Side-chain swaps in a minibinder against an FMN reductase-like protein

The target is a bacterial NADPH-dependent FMN reductase-like domain-containing protein.

Target sequence: MPPYRPREIAMPDHVLVLYGSYRSDRQGIRLADYLVRAFADRGATAELIDAKAIGLPMLDRMYKEYPAGTAPAALEELAGKIRAADAFVFVTGEYNWGQQPGLKNLTDHFLEEWFWRPAAIASYSAGRLAGAHASVAWHGTLTEMAWW

Starting minibinder sequence: GLVDMRVYFNGRADDDDEPRNVLVLDEEVSPDELVDKALEAARAFAEIIAGADDEEELDERLERFAERLSQ

A model of the two together, with the target as the first chain:
């Protein structure tokens, strides 16, 4: 039986801020960087996961589909980071098809590694509706993919 | 500017064929509000997971938390 936590424990939670755009103008990277700093300013730790910088291949096999010891090193490293985080923030902008392809490709590589942690979607655009179309599309995607 | 924020908890699956995520919050917020709410959610979720003895109690605690956030 876990003991009661003191009411005043501020959890310096470790958060992954995930950004998937491959676009050269990368407006969302500034938001992602701001969020990482803002978490740190509050005593948490945060790490930017930049799909373009990692260079994930187009999805072929999900991480869970690899026999033990055979997954590419990039997927093993990313799986470890996902498992270690207490929460996720997905930073996405509106795109012609409603979702950023790079971020969707990243999230499609993993399933169980996301389970039992809260996730937030932060969407943006230049308009008054602030990326509402991308946020709606990601809601449908996460629901259909049975985000655990 | 403002961003759209949605917060999900990874909810209990009643069976492995139909897992659920619980949408807890859906609003426009500043990036600073997003960070504050994300940390609140992470803390609350960690407490809910650590404090529940079984899946039924876990579901009850998640429901109460979602009700608090919807005010």
């Amino acid at each position: 039986m876990p003991p009661y936590r003191p009411r005043e424990i501020a959890m310096p939670d470790h958060v992954l801020v995930l950004y998937g755009s491959y676009r050269s103008d990368r407006q969302g990277i500034r938001l992602a960087d701001y969020l990482v700093r803002a978490f740190a300013d509050r005593g948490a730790t945060a790490e930017l996961i930049d799909a373009k910088a990692i260079g994930l291949p187009m999805l072929d096999r999900m991480y869970k589909e690899y026999p033990a010891g055979t997954a590419p090193a990039a997927l093993e490293e990313l799986a470890g980071k996902i498992r270690a985080a207490d929460a996720f923030v997905f930073v996405t902008g509106e795109y012609n098809w409603g979702q950023q392809p790079g971020l969707k490709n990243l999230t499609d590589h993993f399933l169980e590694e996301w389970f039992w942690r809260p996730a937030a979607i932060a969407s943006y655009s230049a308009g008054r509706l602030a990326g509402a179309h991308a946020s709606v599309a990601w809601h449908g995607t996460l629901t259909e993919m049975a985000w655990w | 500017g403002l961003v759209d924020m949605r917060v999900y908890f990874n909810g209990r699956a009643d069976d492995d064929d139909e897992p659920r995520n619980v949408l807890v919050l859906d609003e426009e917020v500043s990036p600073d509000e997003l960070v504050d709410k994300a940390l609140e959610a992470a803390r609350a979720f960690a407490e809910i997971i650590a404090g529940a003895d079984d899946e039924e109690e876990l579901d009850e605690r998640l429901e109460r938390f979602a009700e608090r956030l919807s005010q």

All structures here are computed, and every outcome is a prediction from a modeled interface rather than a measurement.

The first step swaps arginine 6 to tyrosine in the binder's first strand. Arg6 forms a backbone hydrogen bond with target Ile121, and it also touches and hydrogen-bonds to target Ser135. Predicted affinity is about unchanged, so the starting design remains the running best. Tyr6 keeps the backbone bond and packs on both residues, which may make up for the lost bond to Ser135.

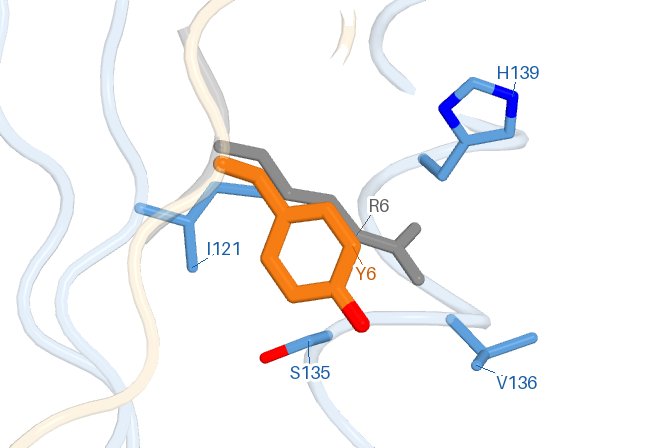
Arginine 6 to tyrosine near target Ile121 and Ser135, with the old side chain in gray, the new one in orange and target residues in blue. These views use one predicted model apiece and draw its polar contacts as dashes; the text follows the consensus of the predictions, so the two can differ.

Next comes aspartate 4 to arginine, at a binder residue whose backbone pairs with target Ser123. Predicted affinity increases, and this design becomes the running best. Arg4 makes the same backbone bond, while binder Pro19 picks up target Phe115. The reversed charge may suit the surroundings, but the direct contacts do not explain the gain.

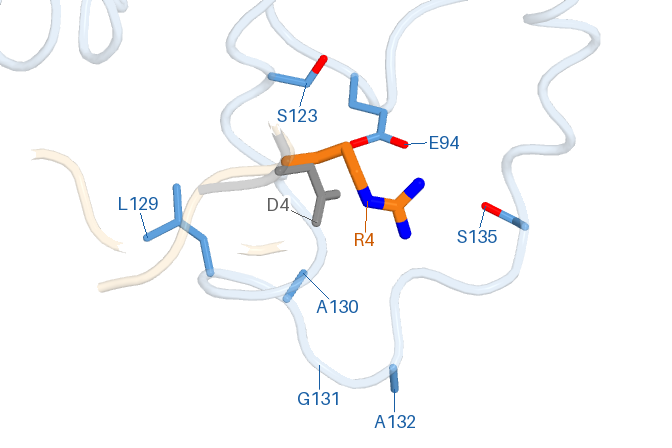
Aspartate 4 to arginine, with target Glu94, Ser123 and Ser135.

Binder Arg12 only grazes target Trp116, and the following step swaps arginine 12 to lysine. The predicted effect is neutral, and Arg12 stays. The lysine lies against target Trp116 and Trp148, but binder Val3 loses target Leu31. Either long, positive side chain seems acceptable here.

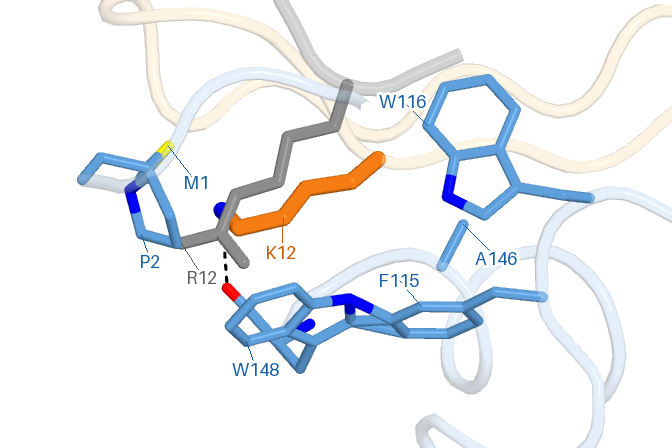
Arginine 12 to lysine beside target Phe115, Trp116 and Trp148.

One step combines tyrosine 8 to phenylalanine, aspartate 32 to glutamine and phenylalanine 45 to leucine. Binder Tyr8 pairs with the backbone of target Ala119 and packs on Ile121. In the binder's first helix, Asp32 hydrogen-bonds to target Tyr34 and forms a salt bridge with target Arg42, while Phe45 covers target Trp116, Arg117 and Pro118.

Predicted affinity falls, and the swaps are dropped. Phe8 adds target His139 and Leu142, and Leu45 retains the old partners, but neutral Gln32 hardly reaches Tyr34 or Arg42. Those lost polar bonds are a plausible cause, though no swap is isolated.

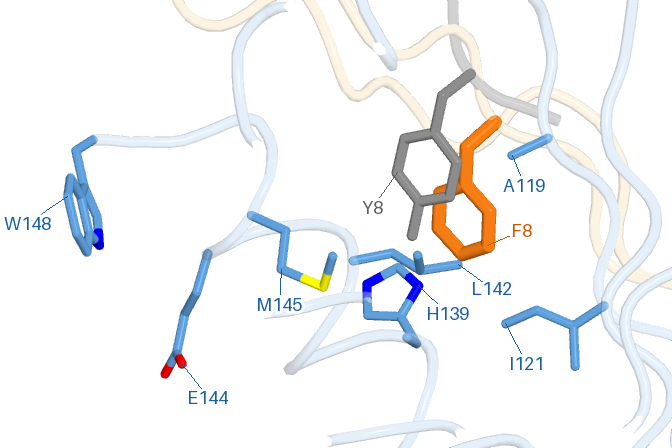
Tyrosine 8 to phenylalanine among target Ala119, Ile121, His139 and Leu142.

Another step changes aspartate 36 to asparagine, leucine 39 to valine and isoleucine 49 to glutamate, all in that helix. Asp36 makes a salt bridge with target Arg42, Leu39 rests on target Phe39, Arg42 and Ala44, and Ile49 touches target Pro2 and Trp116. In the prediction, this design scores below the running best and is set aside. Asn36 still hydrogen-bonds to the arginine, but the shorter Val39 reaches only Phe39, and Glu49 places a charge against Trp116. Poorer hydrophobic packing may be responsible.

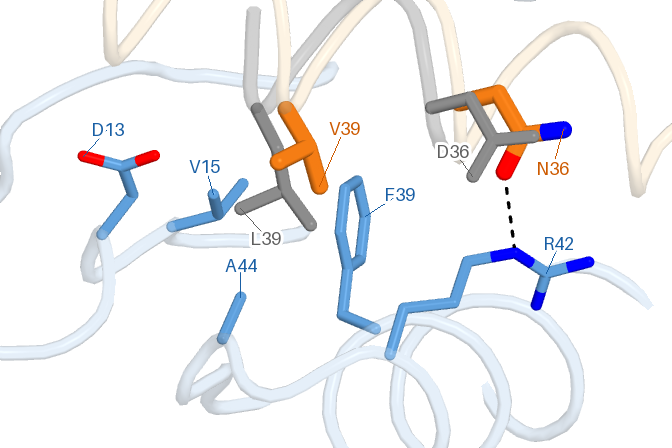
Leucine 39 to valine and aspartate 36 to asparagine, facing target Phe39, Arg42 and Ala44.

Alanine 41 to tryptophan enlarges a binder residue that just brushes target Pro118. The predicted effect is negative, so the alanine stays. Trp41 finds no lasting contact with the target, and binder Pro19 loses target Phe115. The large ring may disturb the fit while offering nothing in return.

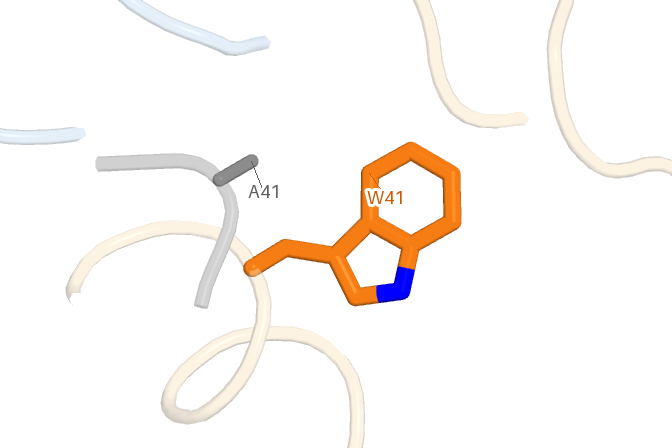
Alanine 41 to tryptophan, with no target residue near enough to be drawn.

The next step joins valine 7 to leucine, tyrosine 8 to phenylalanine and alanine 42 to arginine. Binder Val7 lightly touches target Ala119 and Ala120, and Tyr8 lies along target Ala119 and Ile121. Binder Ala42 sits at the fringe of target Pro12, Asp86, Ala87 and Pro118.

Predicted affinity rises, and all three swaps enter the running best. Leu7 packs on Ala120, Phe8 keeps the tyrosine's contacts, and the binder's new Arg42 forms salt bridges with target Asp13 and Asp86. A long cation reaching an acidic patch is an attractive explanation, but this step alone cannot divide the credit.

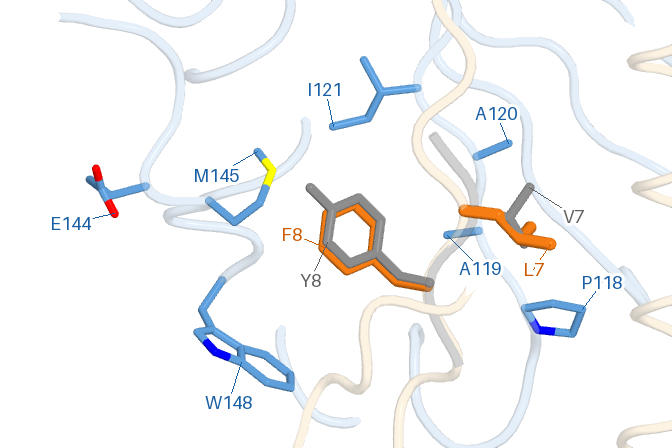
Tyrosine 8 to phenylalanine and valine 7 to leucine, along target Ala119, Ala120 and Ile121.

Arginine 4 to proline revisits the binder residue paired with the backbone of target Ser123. Predicted affinity decreases sharply, and Arg4 is retained. Pro4 still bonds to Ser123 and now packs on it, but binder Val3, Met5 and Phe9 lose target Leu31, Ala120 and Pro118, respectively. Proline restricts the backbone and lacks an amide hydrogen, so it probably distorts the strand.

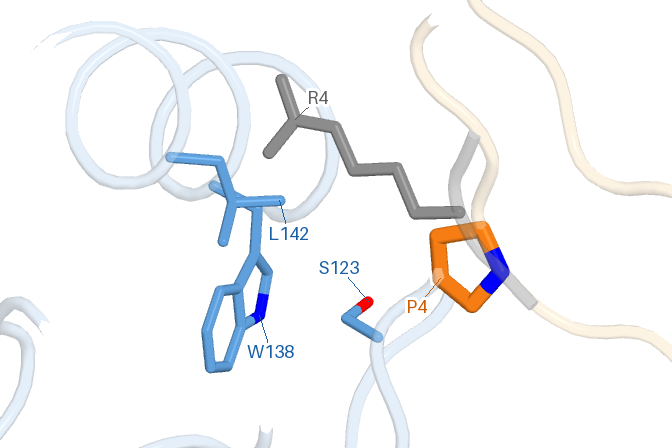
Arginine 4 to proline, with target Ser123, Trp138 and Leu142.

Phenylalanine 8 to tyrosine restores a hydroxyl to the binder residue that pairs with target Ala119 and packs on Ile121. Predicted affinity holds level, and Phe8 stays. Tyr8 keeps these contacts and adds target Leu142. Either ring appears to serve, which suggests that the earlier combined gain came from position 7, position 42 or both.

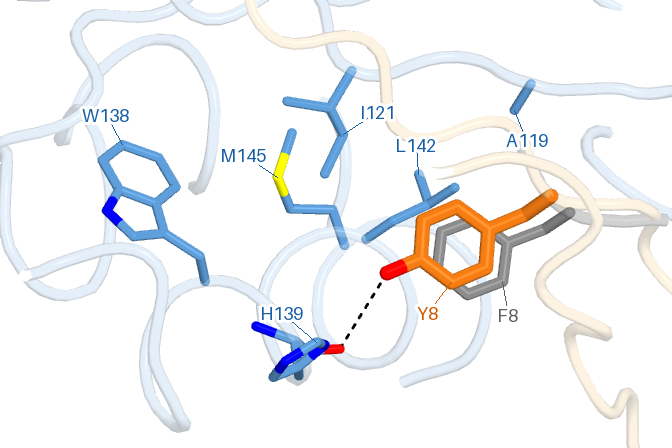
Phenylalanine 8 to tyrosine near target Ala119, Ile121 and Leu142.

Aspartate 36 to arginine reverses the charge of a binder residue that is salt-bridged to target Arg42. The prediction shows little change, and the swap is not kept. Arg36 packs against the target arginine despite their like charges, and binder Asp32 also loses its bridge to it. Packing might offset the repulsion, or these bridges may be worth little.

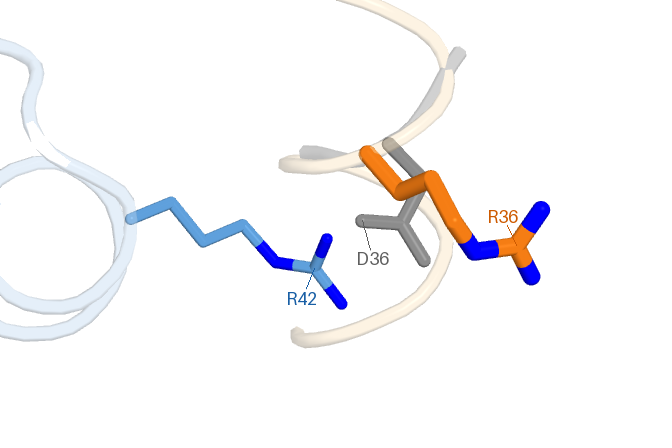
Aspartate 36 to arginine beside target Arg42.

At the same position, aspartate 36 to serine removes the charge that pairs with target Arg42. The predicted effect is again neutral, leaving Asp36 in place. Ser36 makes a hydrogen bond to the arginine. With acidic, basic and small polar residues faring alike, this position seems tolerant, and Asn36 looks an unlikely cause of the earlier combined loss.

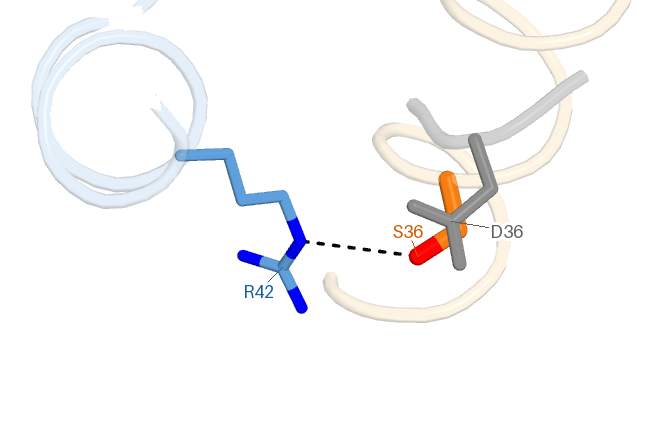
Aspartate 36 to serine beside target Arg42.

Binder Ala38 packs on target Phe39, and the next swap is alanine 38 to threonine. Predicted affinity increases, making this the running best. Thr38 has the same partner, while binder Ala41 settles on target Pro118 and Phe9 shifts from Pro118 to Trp116. The slightly larger, branched side chain may fill the space better, although the contacts give no clear answer.

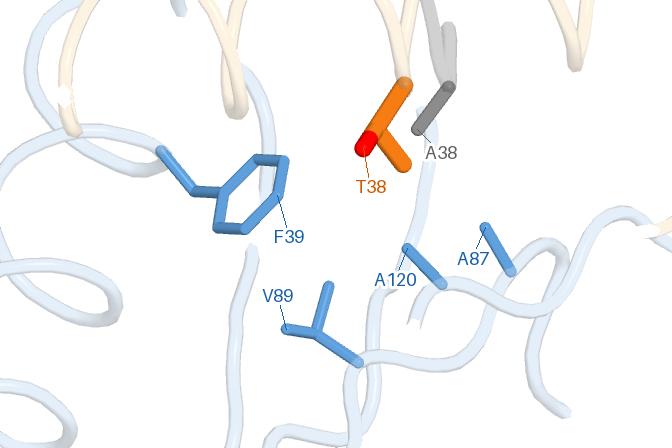
Alanine 38 to threonine among target Phe39, Ala87, Val89 and Ala120.

Aromatic rings arrive together with asparagine 10 to tryptophan, proline 31 to phenylalanine and valine 35 to tyrosine. Binder Asn10 touches target Phe115 and pairs with the backbone of Trp116. Pro31 rests on target Leu31 and Tyr34, and Val35 on target Ala38, Phe39 and Arg42.

Predicted affinity falls steeply, and none is kept. Trp10 reaches target Phe90, Trp114, Ala119 and Trp148, Phe31 retains the proline's partners, and Tyr35 adds target Leu35. However, binder Asp32 loses its hold on target Tyr34. The rings may crowd an already close fit, showing that added contacts need not improve a design.

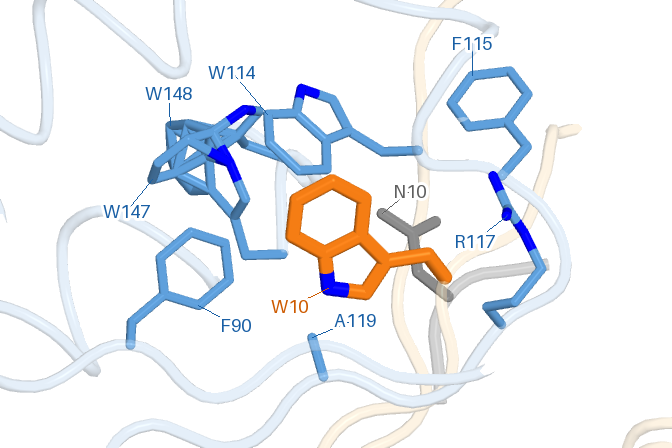
Asparagine 10 to tryptophan, with target Phe90, Trp114, Ala119 and Trp148.

A further step makes arginine 4 to serine, arginine 6 to phenylalanine and leucine 39 to tryptophan. Binder Arg4 and Arg6 pair with the backbones of target Ser123 and Ile121, and Arg6 also packs on Ile121 and hydrogen-bonds to Ser123. Leu39 contacts target Asp13, Phe39 and Arg42.

The design scores far below the running best in predicted affinity and is discarded. The backbone bonds survive, but Phe6 exchanges its other contacts for target Trp138, and Trp39 loses Phe39 and only skims its remaining neighbors. Since position 6 tolerated tyrosine earlier, suspicion leans toward Trp39 or the removal of Arg4, without settling on either.

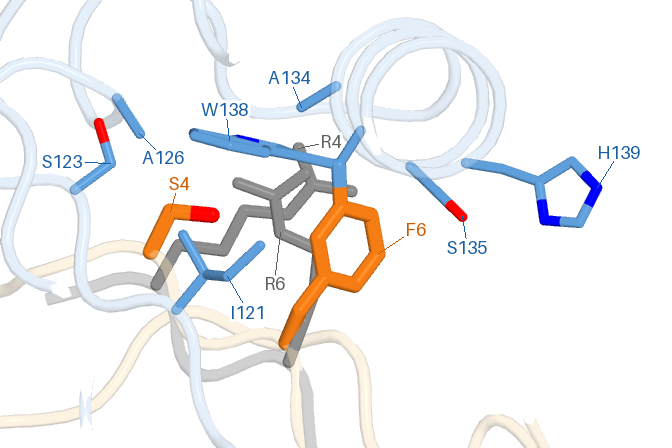
Arginine 6 to phenylalanine and arginine 4 to serine, near target Ile121, Ser123 and Trp138.

Arginine 42 to asparagine alters the binder residue that touches target Pro118 and forms salt bridges with target Asp13 and Asp86. Predicted affinity decreases, so the arginine stays. Asn42 hydrogen-bonds to target Arg7 and Asp13 and packs on Asp86 and Ala87, but it is shorter and uncharged. This single swap supports the idea that the acidic patch favors a long cation.

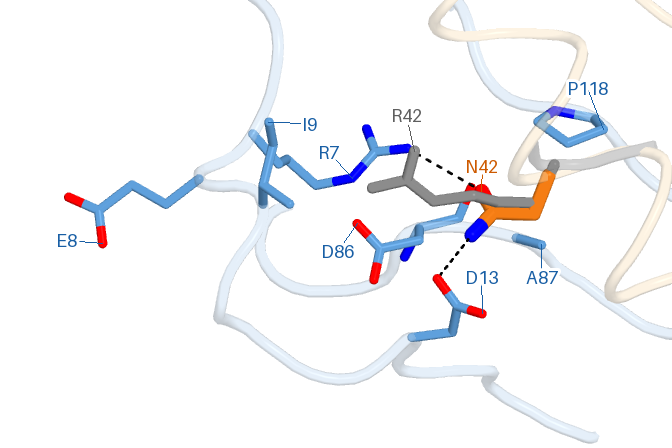
Arginine 42 to asparagine in the binder, facing target Arg7, Asp13 and Asp86.

Glutamate 28 to aspartate is tried with leucine 34 to methionine and phenylalanine 45 to tyrosine. Glu28, in the binder's second strand, has no stable target partner. Leu34 packs on target Leu35, Val89 and Ala122, and Phe45 on target Arg117 and Pro118.

The predicted effect is negative, and the running best stands. Asp28 gains a salt bridge with target Arg128, but Met34 loses Val89, and Tyr45 leaves its old partners to pack on target Trp116 and hydrogen-bond to its backbone. The lost packing may outweigh the new polar bonds.

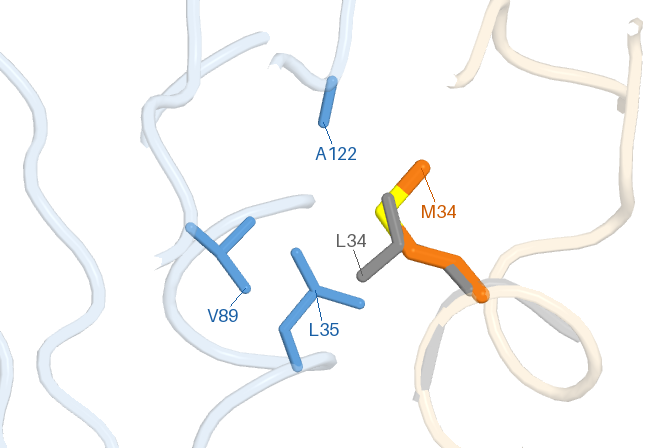
Leucine 34 to methionine among target Leu35, Val89 and Ala122.

The best design overall carries aspartate 4 to arginine, valine 7 to leucine, tyrosine 8 to phenylalanine, alanine 38 to threonine and alanine 42 to arginine. Its predicted affinity is far above that of the starting design, and its interface is modeled with confidence.

Final sequence: GLVRMRLFFNGRADDDDEPRNVLVLDEEVSPDELVDKTLEARRAFAEIIAGADDEEELDERLERFAERLSQ

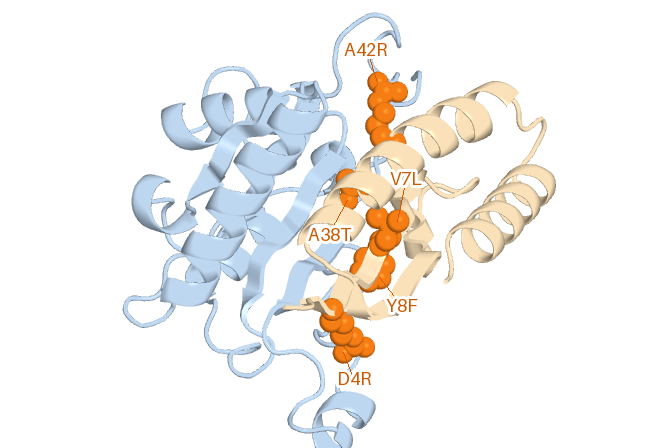
The final complex, with the target in pale blue, the binder in pale orange and the side chains that differ from the start as orange spheres.

For this target, the predictions favor a strand whose positions 4, 6, 8 and 10 pair with the backbone of target Ser123, Ile121, Ala119 and Trp116. Arginine is preferred at 4, leucine at 7 packs on target Ala120, and either phenylalanine or tyrosine suits 8.

They also favor a helix with compact nonpolar side chains against the target's hydrophobic surface: Pro31, Leu34, Val35 and Leu39, followed by Phe45 on target Pro118 and Ile49 on target Trp116. These, like Asp32 beside target Tyr34, were changed only in combinations, so their individual value is uncertain. Single swaps support threonine at 38 against target Phe39 and arginine at 42 against target Asp13 and Asp86, while positions 6, 12 and 36 allow some freedom.

The predictions argue against proline at 4, tryptophan at 41 and a short neutral residue at 42. Less specifically, they discourage combinations that load positions 10, 31, 35 or 39 with large rings, or that give up snug packing for extra polar contacts.